User: My starting design is a 72-residue minibinder against a putative DNA binding protein from Xenorhabdus bovienii. How does it sit?

Target: MNAQRLVAARKARRVSQQELGEALGINPEQAIGRISRYERGVSTPAYKIVRQIAKILNMPSWYFYTEDDDFAEQVLILYRENNPNRLLITKLQEQVQAQEYQEYTDALKEIQKIIGSLKNL

Starting design: SSEELEEEIEQIVGAIIKLLEEAFRLAKKGPSGEYVKEIKKKLARVVELKAEFERVDVLFKRAEAEEAAAAQ

Predicted structure:
Amino acid sequence: MNAQRLVAARKARRVSQQELGEALGINPEQAIGRISRYERGVSTPAYKIVRQIAKILNMPSWYFYTEDDDFAEQVLILYRENNPNRLLITKLQEQVQAQEYQEYTDALKEIQKIIGSLKNL
Amino acid sequence: SSEELEEEIEQIVGAIIKLLEEAFRLAKKGPSGEYVKEIKKKLARVVELKAEFERVDVLFKRAEAEEAAAAQ
């Protein structure tokens, strides 16, 4: 799990470490300490905890496994903003309409289709 | 054990995301036929891994439920 993604997602939702830990069922006295260790990379949550964090923060669970910042931003645009016009893939498709790059266009459409199908991860 | 299955799921998810990031970076380089061929190869592997995820996730959820029942 990418600890930086946890910090970013928690802060974006304006959820404190205390609040997140309590939502996970951690004793109030231990909540900040446990979340802080996850965010510093000192402790790694099991995948089922990552799924719970994802539900609490309204994020796809696989977001926490992204390492490429540009890719992670595209995920956020697709999942939370529901604004496909800001997607890089959509902009690349619009550029290519003036040129006959059918295989490239098909590959872009498939990337977008696959990303949209990862909900159950 | 459910813990072993959970670790396998995490590895599969990590592999899926890494391949998608590589495909995305290739796409940003432009419409080269060589890059497109590599993108398609990576996406085909993602499809296989997604099917494997689904199989392992079923087994994980079953194992988790059985362990929870045994603990009561």

Expert: The binder's first helix runs from target Tyr47 and Lys48, across the aromatic Trp62, Tyr65 and Phe71, to the acidic Asp68 and Asp70. A loop meets target Tyr101 and Tyr104, and the second helix returns along target Ile111, Ile114 and Leu118. All structures and outcomes here are computed predictions, not measurements. Each step edits the incumbent, the best design so far, and is compared with it.

User: Estimate whether L20K improves, impairs, or maintains binding.

Expert: It likely impairs predicted binding, so the start remains the incumbent. Binder Leu20, in the first helix, rests against target Phe71 and Ile114. With lysine, the binder cannot be placed reliably, plausibly because burying a charge among these nonpolar side chains is costly.

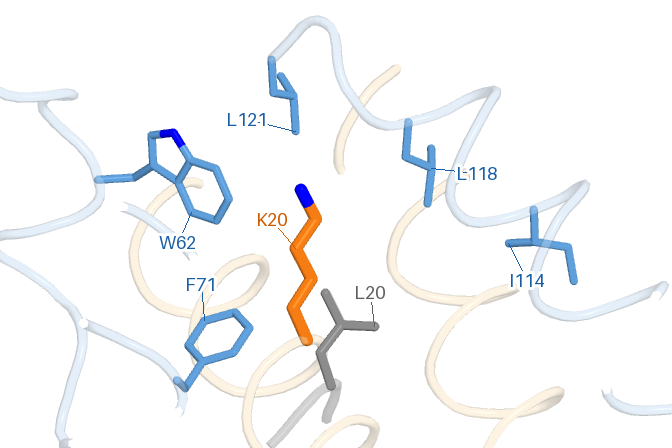
L20K, with the old side chain gray, the new one orange, and target residues including Phe71 and Ile114 blue. Each close-up shows one of several predicted models, with close polar atoms joined by dashes; the text follows the consensus of the predictions, so the two can differ.

User: Choose one label for P31G: beneficial, detrimental, or neutral.

Expert: Detrimental, by prediction, so proline stays. Pro31 sits in the binder's loop, its ring against target Tyr101 and Tyr104. The glycine variant has no dependable pose. Glycine removes that ring and frees the backbone, and either change could hurt.

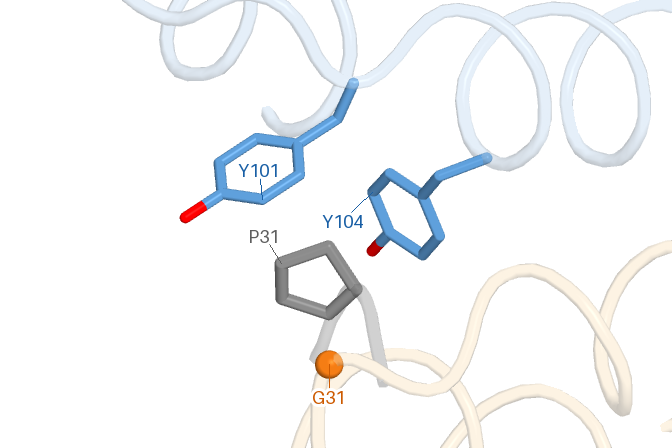
P31G laid onto the incumbent's pose, beside target Tyr101 and Tyr104.

User: Would you expect I17Y to loosen this binder's hold on the target?

Expert: No, the predicted hold is about the same. Binder Ile17, midway along the first helix, touches target Trp62, Tyr65 and Thr66. Tyrosine keeps Trp62 but trades the others for target Phe71 and Leu118, hydrogen bonding to the latter's backbone. Elsewhere, new salt bridges appear while some contacts with target Tyr47 and Lys48 vanish. Gains and losses may cancel, and the edit is set aside.

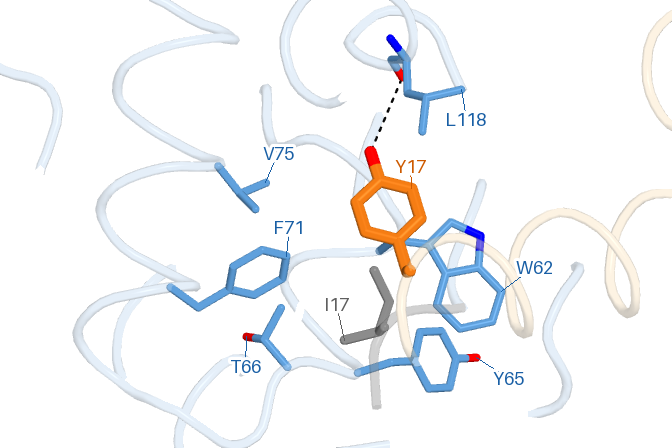
I17Y among target Trp62, Tyr65, Thr66, Phe71 and Leu118.

User: True or false: P31A is predicted to make this a weaker binder.

Expert: True, it is predicted to be far weaker, and the edit is dropped. Again the loop loses the ring that meets target Tyr101 and Tyr104, and no trustworthy pose emerges. Alanine is less flexible than glycine, so flexibility alone seems an insufficient explanation. Proline's particular shape probably matters.

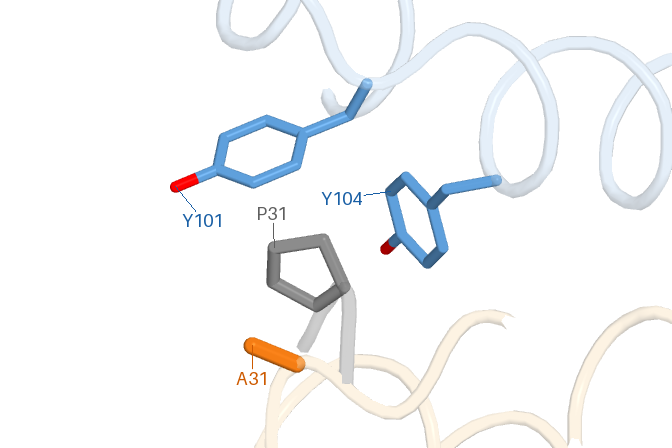
P31A superimposed on the incumbent's pose, with target Tyr101 and Tyr104.

User: Does the design bind better with R25V?

Expert: No, predicted binding is about the same, so arginine stays. Binder Arg25, late in the first helix, forms a salt bridge with target Asp68, which valine only grazes. Binder Lys28 picks up a bridge to that aspartate, perhaps covering the loss.

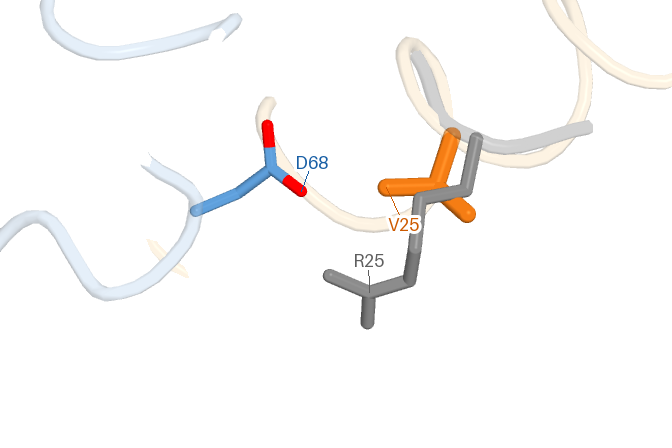
R25V beside target Asp68.

User: Will I17V let the binder engage the target more strongly?

Expert: Yes, more strongly in the prediction, and this variant becomes the incumbent. Valine is one carbon smaller yet still touches target Trp62, Tyr65 and Thr66. Binder Leu20 shifts from target Ile114 to Trp62, and binder Lys40 loses its salt bridge to target Glu103. The helix may settle more comfortably, but the much larger tyrosine is tolerated here, so size alone does not explain the gain.

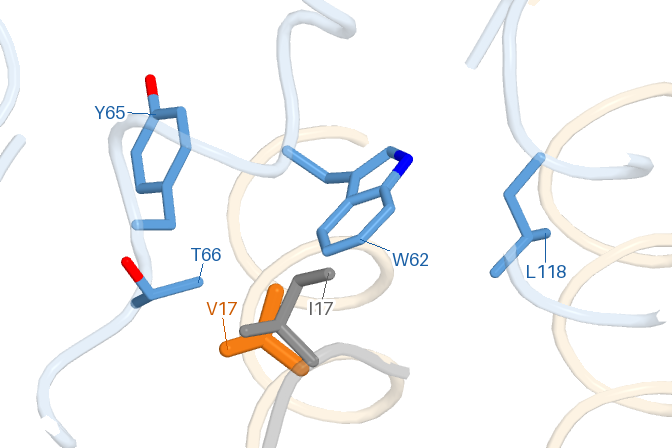
I17V with target Trp62, Tyr65, Thr66 and Leu118.

User: Estimate whether L20V improves, impairs, or maintains binding.

Expert: It is expected to impair binding, so leucine stays. Binder Leu20 now reaches target Trp62 and Phe71, whereas valine reaches only Phe71. Nearby contacts also rearrange. Together with the lysine result, this suggests that the site needs both nonpolar character and sufficient reach.

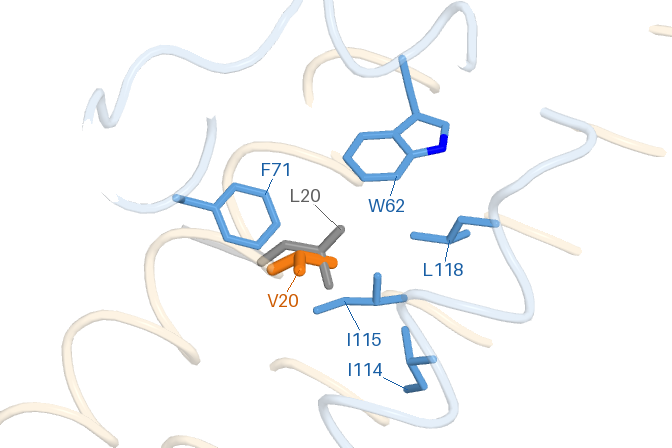
L20V among target Trp62, Phe71, Ile114 and Leu118.

User: Is D57Y best labelled beneficial, detrimental, or neutral?

Expert: Neutral, as computed, and the incumbent stands. Binder Asp57, in the second helix, makes a salt bridge with target Arg51. Tyrosine instead lies against that arginine and hydrogen bonds to it, apparently an even exchange for the charge pairing.

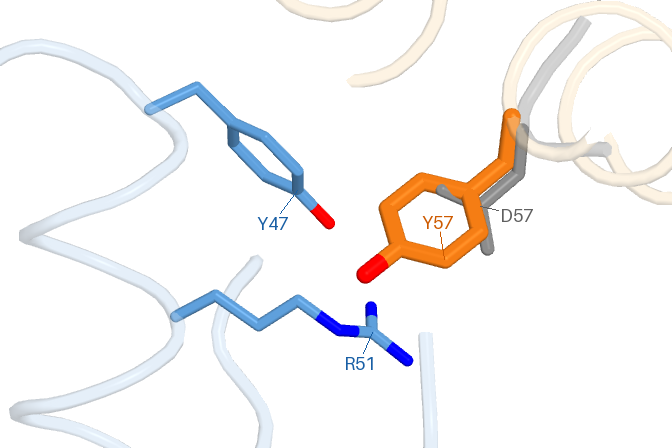
D57Y near target Tyr47 and Arg51.

User: Would you expect E6D to loosen the binder's hold?

Expert: No, it tightens the predicted hold greatly, and joins I17V in the incumbent. Near the start of the binder's first helix, both Glu6 and Asp6 hydrogen bond to the backbone of target Tyr47 and Lys48 and lean on Tyr47. Elsewhere, binder Phe60 comes against target Lys48 and binder Phe24 against target Ile89, while some other packing is lost. The shorter side chain may hold the same bonds with less freedom to give up, though the contacts do not clearly explain so large a gain.

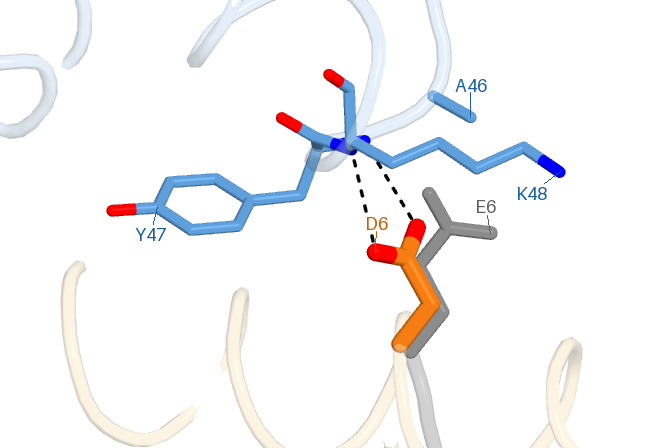
E6D beside target Ala46, Tyr47 and Lys48.

User: True or false: K50M weakens predicted binding.

Expert: False; predicted binding barely shifts, and lysine stays. Binder Lys50, in the second helix, lies against target Ser117 and Leu118 without a salt bridge. Methionine keeps the Leu118 contact, suggesting that a long side chain serves here with or without a charge.

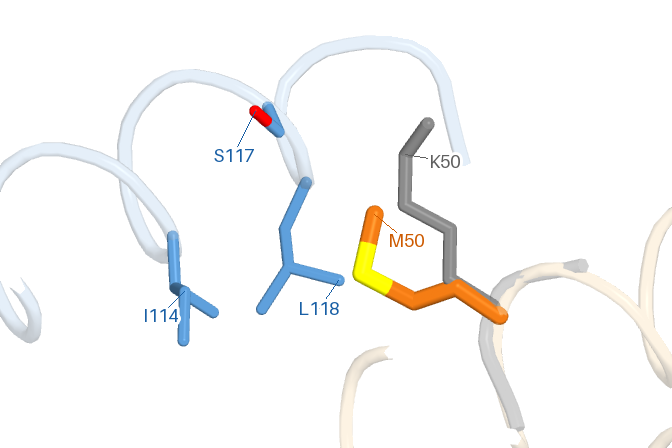
K50M with target Ile114, Ser117 and Leu118.

User: Does the design bind better with V13L?

Expert: No, modelled binding is about the same, so valine is retained. Binder Val13, in the first helix, nestles among target Tyr47, Trp62, Tyr65 and Leu121. Leucine touches the same residues, so this hydrophobic patch seems to accept the extra carbon without rewarding it.

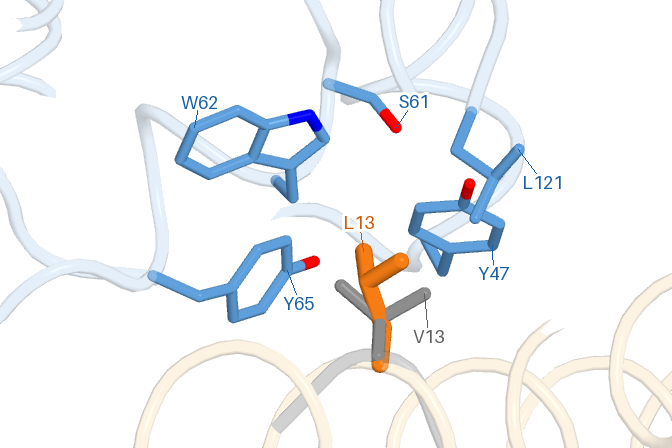
V13L among target Tyr47, Trp62, Tyr65 and Leu121.

User: Will E10Y let the binder engage more strongly?

Expert: No, it is predicted to engage about as strongly, and the edit is not kept. Binder Glu10, in the first helix, touches target Tyr47 and Tyr65 and hydrogen bonds to Tyr65. Tyrosine still meets both rings and adds target Thr44, but its hydrogen bond goes to the backbone of target Met1. One polar contact may simply replace another.

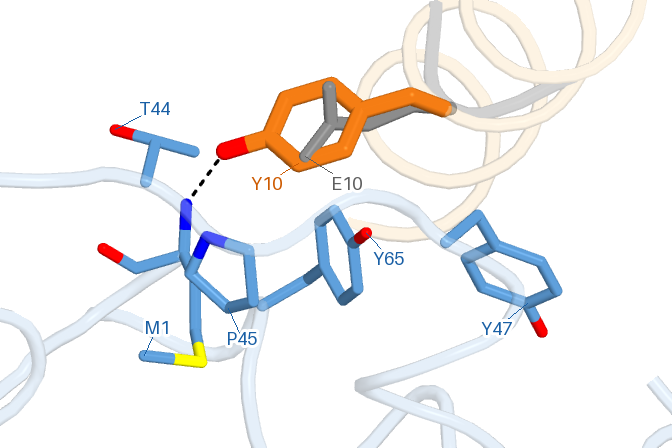
E10Y with target Met1, Thr44, Tyr47 and Tyr65.

User: Estimate whether F60E improves, impairs, or maintains binding.

Expert: It is predicted to impair binding, so phenylalanine stays. Binder Phe60, late in the second helix, rests on target Lys48. Glutamate could in principle pair with that lysine, yet it makes no lasting target contact. The ring probably offers the lysine's hydrocarbon stem a surface that an opposite charge does not replace.

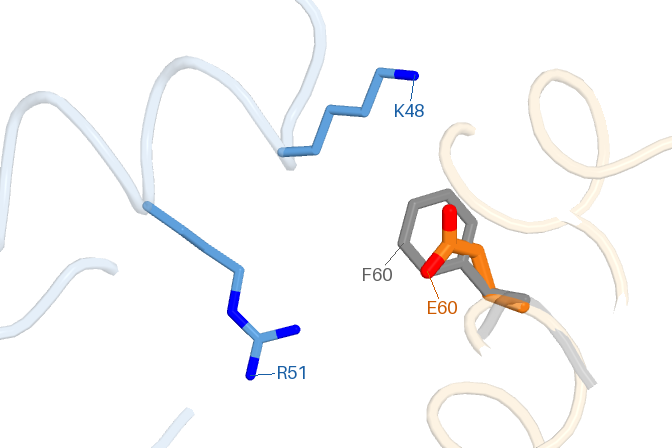
F60E near target Lys48 and Arg51.

User: Choose one label for G14I: beneficial, detrimental, or neutral.

Expert: Beneficial, by prediction, so the incumbent now carries E6D/G14I/I17V. Binder Gly14, in the first helix, has no consistent contact with the target, whereas isoleucine reaches target Tyr65. Covering that ring is a likely source of the gain, and replacing glycine may also steady the helix.

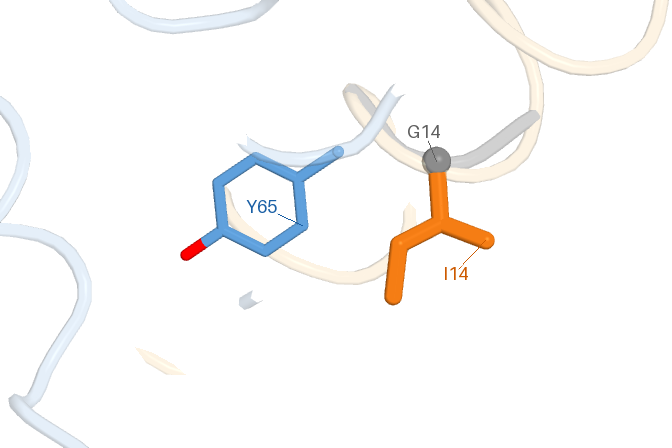
G14I beside target Tyr65.

User: Would you expect I9L to loosen the hold?

Expert: No, the computed hold is essentially unchanged, and isoleucine stays. Binder Ile9, in the first helix, leans on target Tyr47, as does leucine. Binder Phe53 also reaches that ring in the variant, to no evident benefit. Either branching pattern seems to suit this spot.

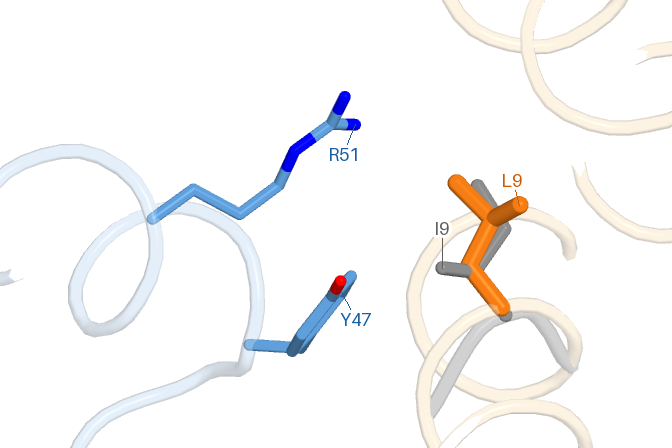
I9L near target Tyr47 and Arg51.

User: True or false: D6L is predicted to make this a weaker binder.

Expert: True, it becomes far weaker in the prediction, so aspartate stays. Leucine still touches target Tyr47 and Lys48 and adds Arg51, but its side chain cannot make the hydrogen bonds that binder Asp6 forms with their backbone at positions 47 and 48. Binder Val13 also loses target Tyr47 and Tyr65, and binder Asp57 loses its bridge to target Arg51. Those hydrogen bonds appear to position this whole end of the interface.

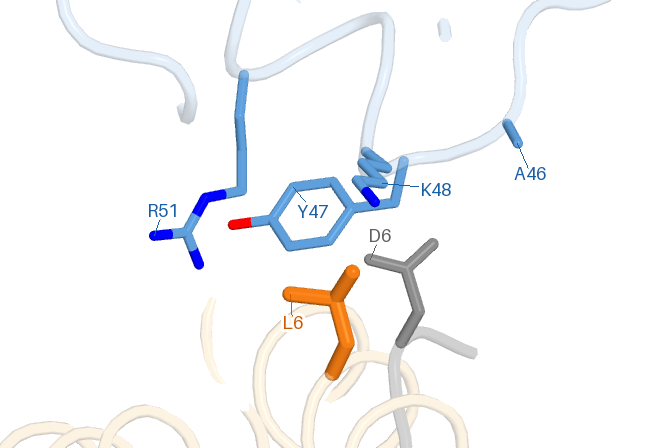
D6L with target Ala46, Tyr47, Lys48 and Arg51.

User: Does the design bind better with I39Y?

Expert: No, predicted binding is about the same, and the incumbent stands. Binder Ile39, early in the second helix, touches target Ile111. Tyrosine meets target Ala107 instead, while binder Lys40 gains a salt bridge with target Glu110, possibly offsetting the lost contact.

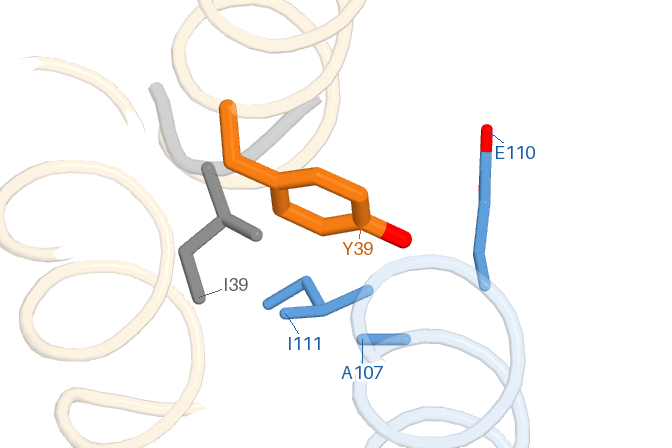
I39Y beside target Ala107, Glu110 and Ile111.

User: Which design is best overall?

Expert: The one carrying E6D/G14I/I17V. It is predicted to bind far better than the start, with a confidently modelled interface.

Final design: SSEELDEEIEQIVIAIVKLLEEAFRLAKKGPSGEYVKEIKKKLARVVELKAEFERVDVLFKRAEAEEAAAAQ

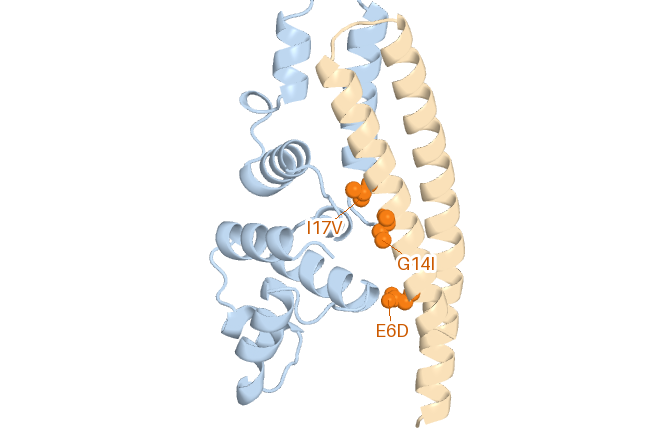
The final complex, with the target pale blue, the binder pale orange and the side chains of E6D/G14I/I17V as orange spheres.

User: What does this target want from a binder?

Expert: The predictions favor a short hydrogen bond acceptor at binder position 6, facing the backbone of target Tyr47 and Lys48, with aspartate well ahead of glutamate. Over target Trp62, Tyr65 and Phe71, they favor well-fitted nonpolar side chains: binder Ile14, Val17 and Leu20. They also favor binder Pro31 against target Tyr101 and Tyr104, and binder Phe60 against target Lys48.

Binder Glu21 hydrogen bonds to the backbone of target Glu67 and Asp68, and binder Phe24 covers target Phe71 and Leu88, though no step tests their importance. Binder positions 9, 10, 13, 25, 39, 50 and 57 each tolerate the one alternative tried.

In the binder, the predictions argue against trading the acceptor at 6 for a hydrophobic group, replacing the loop proline, charging or shortening Leu20, and swapping the ring at 60 for an acid.